Engineering a Nanobody Against a KOW Domain-Containing Protein

The target is a KOW domain-containing protein: MTDKWWLNLRSGDKVYIVGDRRKNSGVATVLQNGKKYIHVVHEARALRVNKSSGRLEDYPKTLIYKSEKHHMVAVDARCQFAGMLQQLSDLHRDDSFIPTEEQLQALNLYLESLR

The starting nanobody, numbered sequentially rather than by an antibody scheme, is: QVQLQESGGGLVQAGGSLRLSCAASGSKLSLYSSGWYRQAPGKEREFVAGINILGSTLYADSVKGRFTISRDNAKNTVYLQMNSLKPEDTAVYYCAVSKFFLLRLLRGDPSLWKYWGQGTQVTVSS

Predicted structure:
Amino acid sequence: MTDKWWLNLRSGDKVYIVGDRRKNSGVATVLQNGKKYIHVVHEARALRVNKSSGRLEDYPKTLIYKSEKHHMVAVDARCQFAGMLQQLSDLHRDDSFIPTEEQLQALNLYLESLR
Amino acid sequence: QVQLQESGGGLVQAGGSLRLSCAASGSKLSLYSSGWYRQAPGKEREFVAGINILGSTLYADSVKGRFTISRDNAKNTVYLQMNSLKPEDTAVYYCAVSKFFLLRLLRGDPSLWKYWGQGTQVTVSS
């Protein structure tokens, strides 16, 4: 479930934008939290954040973050999860691995938590 | 619930070497990033070296080229090989582990290291 933290942004607040080949990563300042869009300025350019998604309107793959650290923590979480997926894949390929009922129950509870 | 126990400290002459070990119990080190910190008398604890789950490493500038962090998953132990020791390396050395992956994030925020050892003294005489 996505936390829509950006809905509470106010004029003057800071957000972090991850760059790509067309723009640099960096801090943007909120100008106005409107009805459909949050208007921000980044490197002297006005950008619009779609309030329904937390993404830039003109760069739809770009999420905004609370800070560079918030972005790094999110990337870190994705790396941790990828590592867990690899470990589960390795266990599946090991014919000698027989999970216990307790281990299966724990995994099932985790998967249910993601719904 | 990770317990960490350092060993291998001691007295060594400048230019010498020591290898510190950090044995873990209660969980597998392969699930964590591991790191070494040190604290000299009257100074704040400082980052020395870290190794993430995939084996990538990060070192403090003051030890780069002289110290090497490594991990042996079969022995559930992380090591710090310290070569070309200097008197300024004298400190209590602590190992620590964290669930976080990015070493630059971990170096930048020491509170993200969840479990710590008790420390081992390293003394380098001139």

No binding experiment stands behind what follows; structures and outcomes alike are computed predictions.

The first mutant combines F100K and L105F in the binder's CDR3 loop. The starting design, our initial reference, has no reliable pose, so neither old residue has assignable contacts. The mutant is predicted to bind less favorably than the reference. Its pose is also uncertain, leaving no contacts to explain the loss.

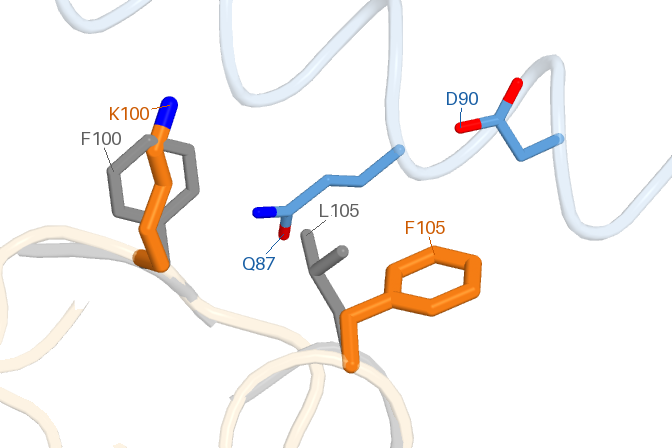
F100K and L105F near target Q87 and D90, with the old binder overlaid on the new pose (old side chains gray, new ones orange, target residues blue). Only one of the repeated predictions is pictured each time, with dashes for its possible hydrogen bonds; the discussion ignores those that don't recur across predictions.

The next mutant carries F100K alone, again with no known contacts for F100. It is predicted to lower affinity and still cannot be placed reliably. Exchanging this aromatic ring for a positive charge appears costly by itself, and the reference stays.

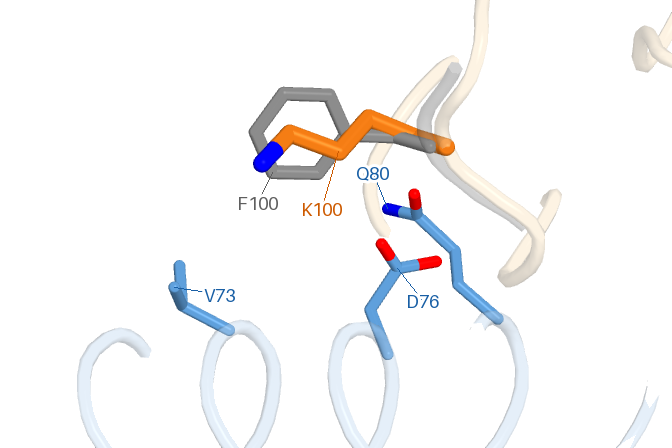
F100K beside target V73, D76 and Q80.

D109W replaces a small CDR3 acid, whose contacts are likewise unknown, with a large aromatic residue. This form is predicted to grip the target far more tightly and becomes the reference. A clear pose emerges, with W109 lying against target E68, K69 and M72. The broad ring probably anchors the loop by covering the methionine and the hydrocarbon stems of the charged residues.

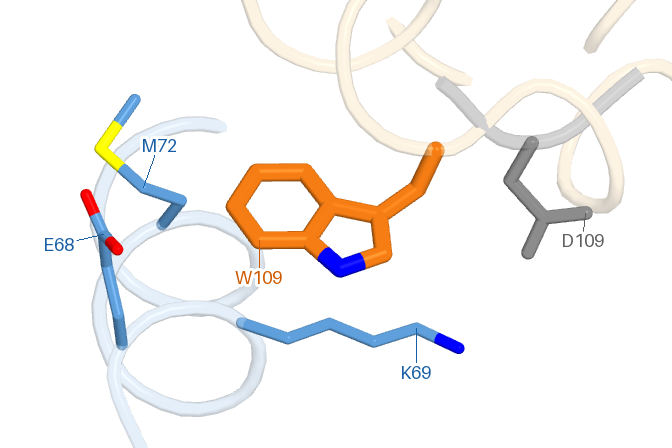
D109W beside target E68, K69 and M72.

I53L and L102Y come together. Binder I53, in CDR2, grazes target Q80, while L102 rests against target V75, D76 and C79 and hydrogen bonds to D76 through its backbone. Predicted binding is far weaker, and both edits are dropped. The pose becomes uncertain. Tyrosine may be too bulky for the leucine's place, but the edits cannot be judged separately.

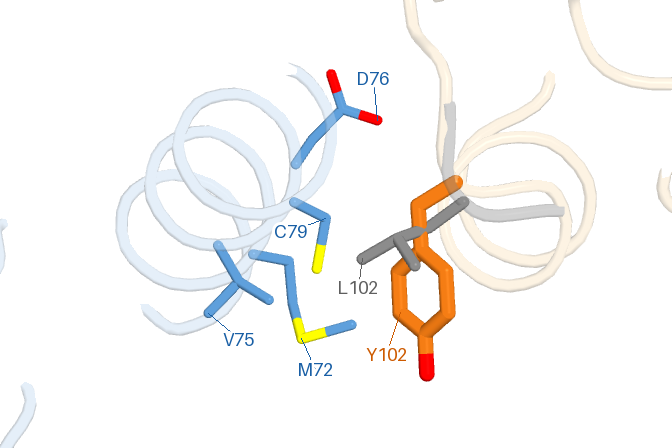
L102Y beside target M72, V75, D76 and C79.

F101I alters a residue that touches target C79 and Q80 and makes a backbone hydrogen bond to D76. When it is modeled, the complex is stabilized, so I101 joins W109 in the reference. Isoleucine keeps those contacts, and binder R104 now meets target M72. The smaller hydrophobic side chain may let the loop settle more comfortably.

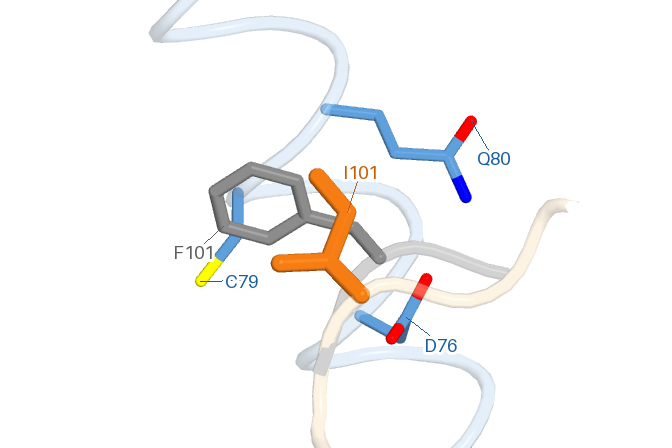
F101I beside target D76, C79 and Q80.

The next mutant pairs K99Y with L102R. Binder K99 only brushes target Q80, whereas L102 sits against V75 and D76, with its backbone bond to the latter. The prediction is that it binds much worse, and it is set aside. No dependable pose remains. A long, charged arginine plausibly fits badly where leucine lay, although K99Y may contribute.

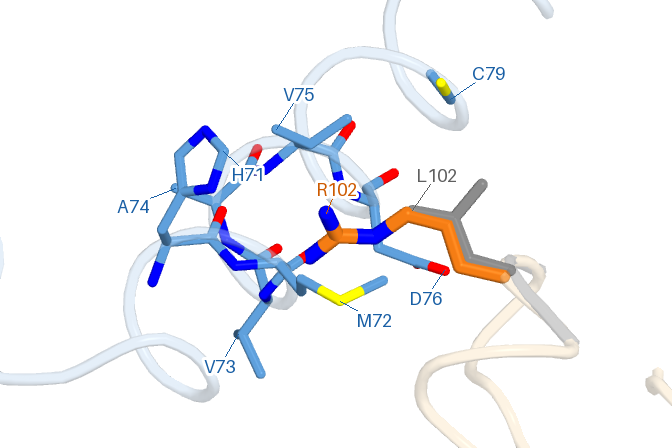
L102R overlaid on the earlier pose, with target H71, M72, V73, A74, V75, D76 and C79.

F100L shrinks a side chain that lies against target V73 and D76. The mutant is predicted to bind less favorably than the reference, which keeps F100. Leucine still touches D76 but loses V73, and binder R104 leaves target M72. In this loop, leucine probably spans less of the helical surface than the ring does.

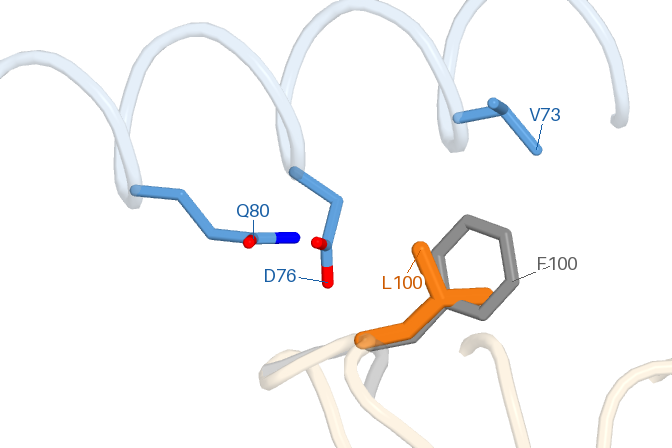
F100L beside target V73, D76 and Q80.

S111G removes a side chain that makes only glancing contact with target K69. The edit is predicted to roughly preserve affinity and is not adopted. Glycine has no steady contact, and binder R104 again leaves target M72, suggesting that neither the serine nor that arginine contact contributes much.

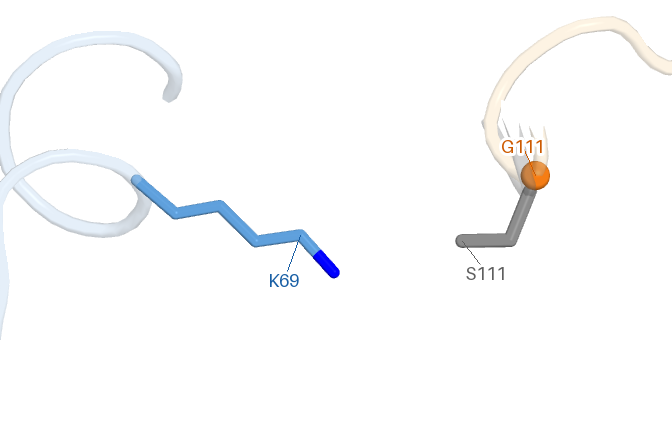
S111G beside target K69.

I101R puts a charge where isoleucine touches target C79 and Q80 and bonds through its backbone to D76. This form is expected to grip far less tightly, so I101 stays. The mutant has no trustworthy pose. Since both phenylalanine and isoleucine are accommodated, the site probably prefers a nonpolar side chain to one that must shed water from a charged group.

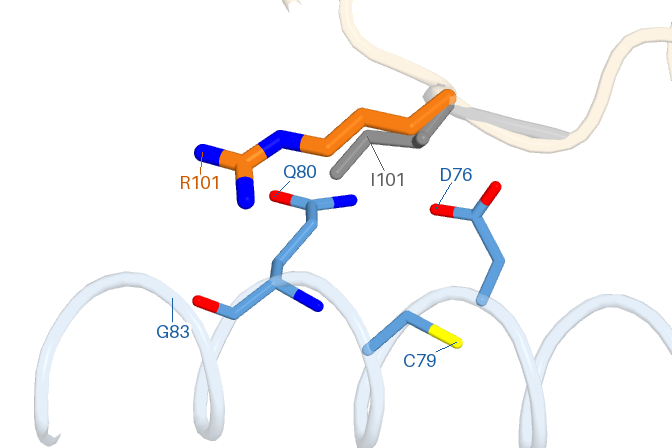
I101R overlaid on the earlier pose, with target D76, C79, Q80 and G83.

K99Q and L102N place amides where binder K99 grazes target Q80 and L102 contacts V75 and D76. Computed binding is far weaker, and neither edit is kept. The binder can no longer be placed reliably. Asparagine is near leucine in size but polar, so lost hydrophobic contact is a plausible cause, though K99Q is not ruled out.

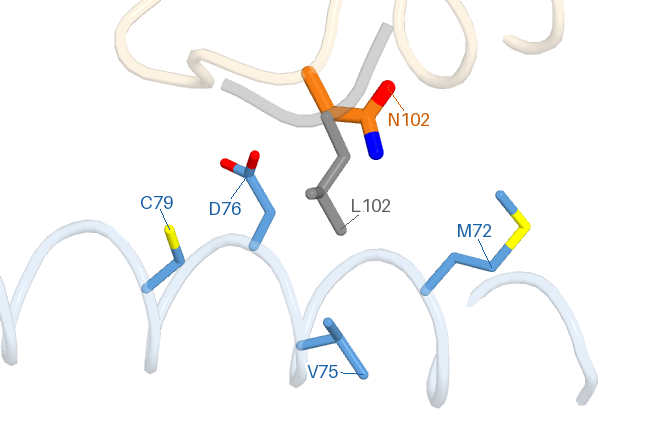
L102N beside target M72, V75, D76 and C79.

Another mutant combines F100I, R104S and L105G. In the reference, F100 touches target V73 and D76, R104 touches M72, and L105 lies across M72, V73 and D76. The modeled complex is greatly destabilized, and the edits are discarded. The pose is unresolved. Stripping side-chain bulk from this stretch probably removes much of the packing, and glycine may loosen the loop, but no single edit can be blamed.

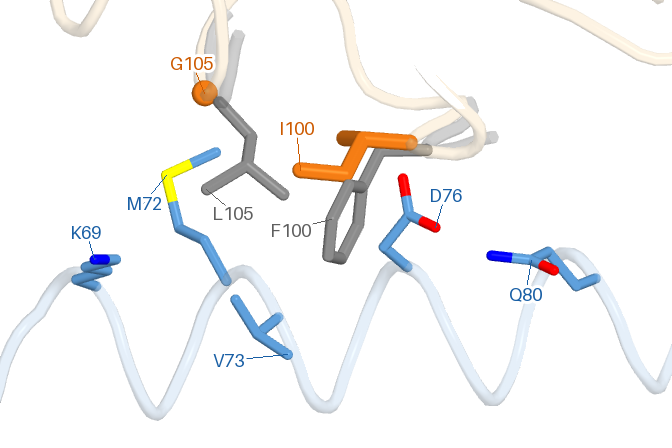
F100I and L105G overlaid on the earlier pose, with target K69, M72, V73, D76 and Q80.

F100N exchanges the ring over target V73 and D76 for a small amide. This mutant is predicted to bind much worse and is rejected. It yields no reliable pose. Together with the lysine and leucine results, this suggests that position 100 needs a sizable hydrophobic surface to cover target V73.

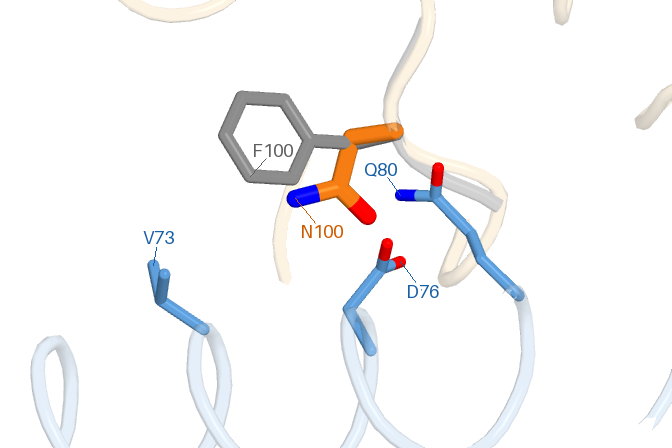
F100N overlaid on the earlier pose, with target V73, D76 and Q80.

W109E returns an acid to the position that covers target E68, K69 and M72. It is predicted to bind far less favorably than the reference, so W109 remains. Glutamate touches K69 and forms a salt bridge with it, but loses E68 and M72, while binder L112 loses its contact with K69. An ion pair apparently cannot replace the tryptophan's broad packing.

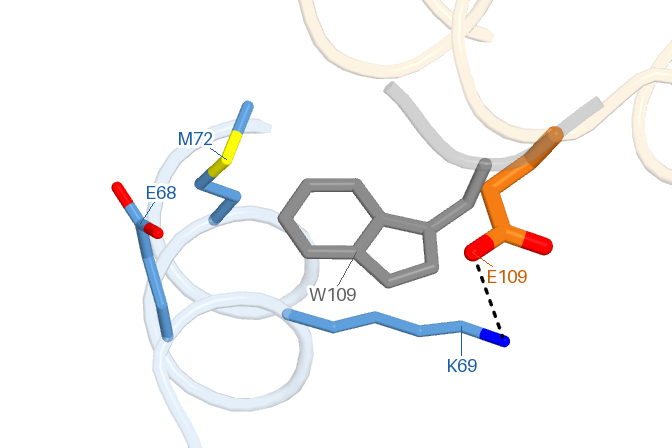
W109E beside target E68, K69 and M72.

L105D changes the leucine lying across target M72, V73 and D76. The edit is predicted to lower affinity sharply and is not kept. No pose can be trusted, but the likely trouble is a carboxylate placed against hydrophobic side chains and near the like charge of target D76.

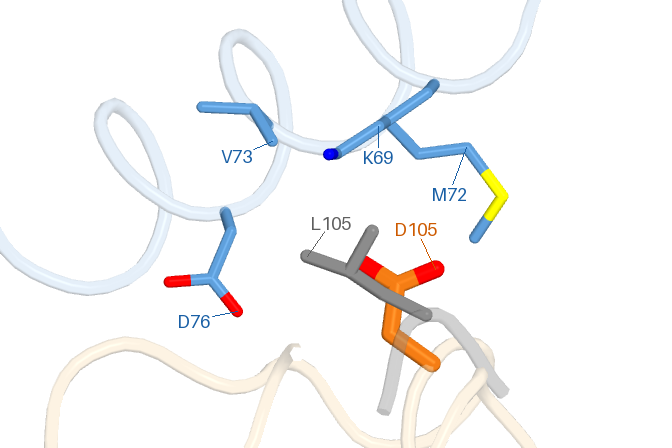
L105D overlaid on the earlier pose, with target K69, M72, V73 and D76.

L102V shortens the residue that touches target V75 and D76 and bonds to D76 through its backbone. This form is predicted to grip far less tightly, and L102 stays. Valine retains the bond and the packing at D76 but misses V75. That modest change hardly explains so large a loss; branching next to the backbone may also strain the loop. Hydrophobicity alone seems insufficient here.

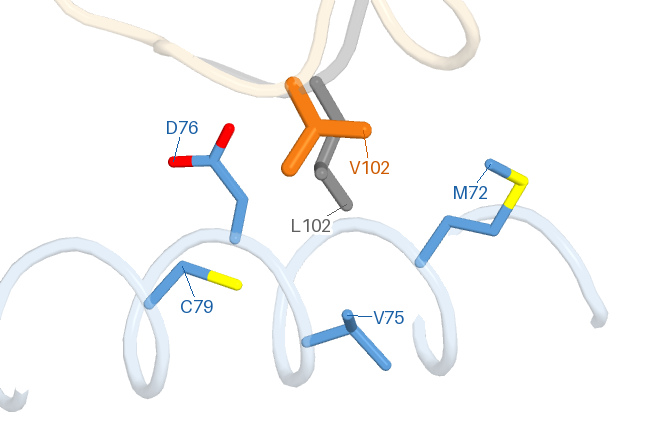
L102V beside target M72, V75, D76 and C79.

G108R and S111D add charges on either side of binder W109. G108 has no steady target contact, and S111 only skims target K69. Predicted binding is stronger, and both edits enter the reference. R108 forms a salt bridge with target E68 and D111 another with K69, while binder R104 lets go of M72. Complementary charges around an intact tryptophan probably explain the gain, though each edit's share is unknown.

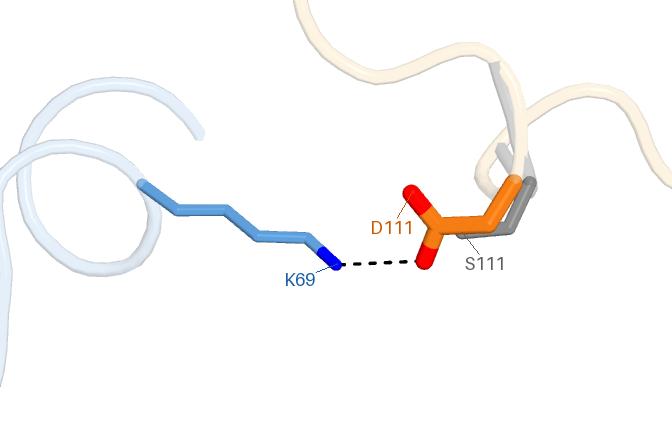
S111D beside target K69.

I53Y, K99W and F100L are made together. In the reference, I53 has no steady contact, K99 brushes target Q80, and F100 covers target V73 and D76. When the edits are modeled, the complex is stabilized, and all are kept. Y53 lies against Q80 and hydrogen bonds to it, while W99 covers V73 and A77 and makes a backbone hydrogen bond to Q80. L100 touches both V73 and D76, and binder L112 gains V73, although I101 loses target C79 and L102 loses V75. Since F100L alone was unfavorable, the new aromatic residues may offset its cost or reposition the loop so that leucine fits.

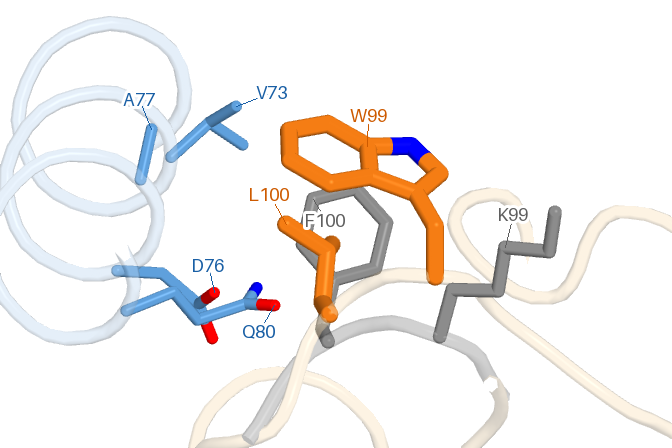
K99W and F100L beside target V73, D76, A77 and Q80.

This mutant is the best design overall, with a confidently modeled interface and far better predicted binding than the start. It carries I53Y, K99W, F100L, F101I, G108R, D109W and S111D: QVQLQESGGGLVQAGGSLRLSCAASGSKLSLYSSGWYRQAPGKEREFVAGINYLGSTLYADSVKGRFTISRDNAKNTVYLQMNSLKPEDTAVYYCAVSWLILLRLLRRWPDLWKYWGQGTQVTVSS

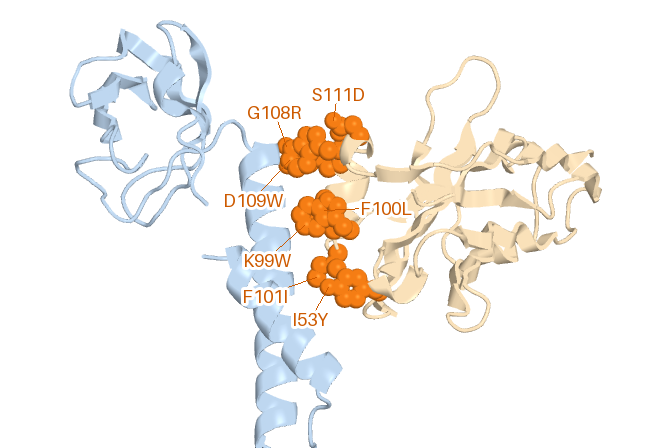
The whole final complex, with the target pale blue, the binder pale orange and side chains that differ from the start as orange spheres.

The predictions favor a largely hydrophobic CDR3 laid along the target's helical surface from E68 to Q80. Tryptophan at binder position 109, covering target E68, K69 and M72, has the clearest support. Around target V73 and D76, the favored binder residues are isoleucine at 101 and leucine at 102 and 105, with the backbone at 101 and 102 bonding to D76. Position 100 suits phenylalanine, or leucine when accompanied by Y53 and W99, which extend the interface over target A77 and Q80. Binder L112 adds packing against target K69 and V73, and R108 and D111 are favored as a pair opposite E68 and K69.

The predictions disfavor charged or polar side chains in the hydrophobic core at 100, 101 and 105, an acid at 109, and even the conservative change to valine at 102. Added charge is best placed beside the hydrophobic contacts, where it can meet an opposite charge without displacing them.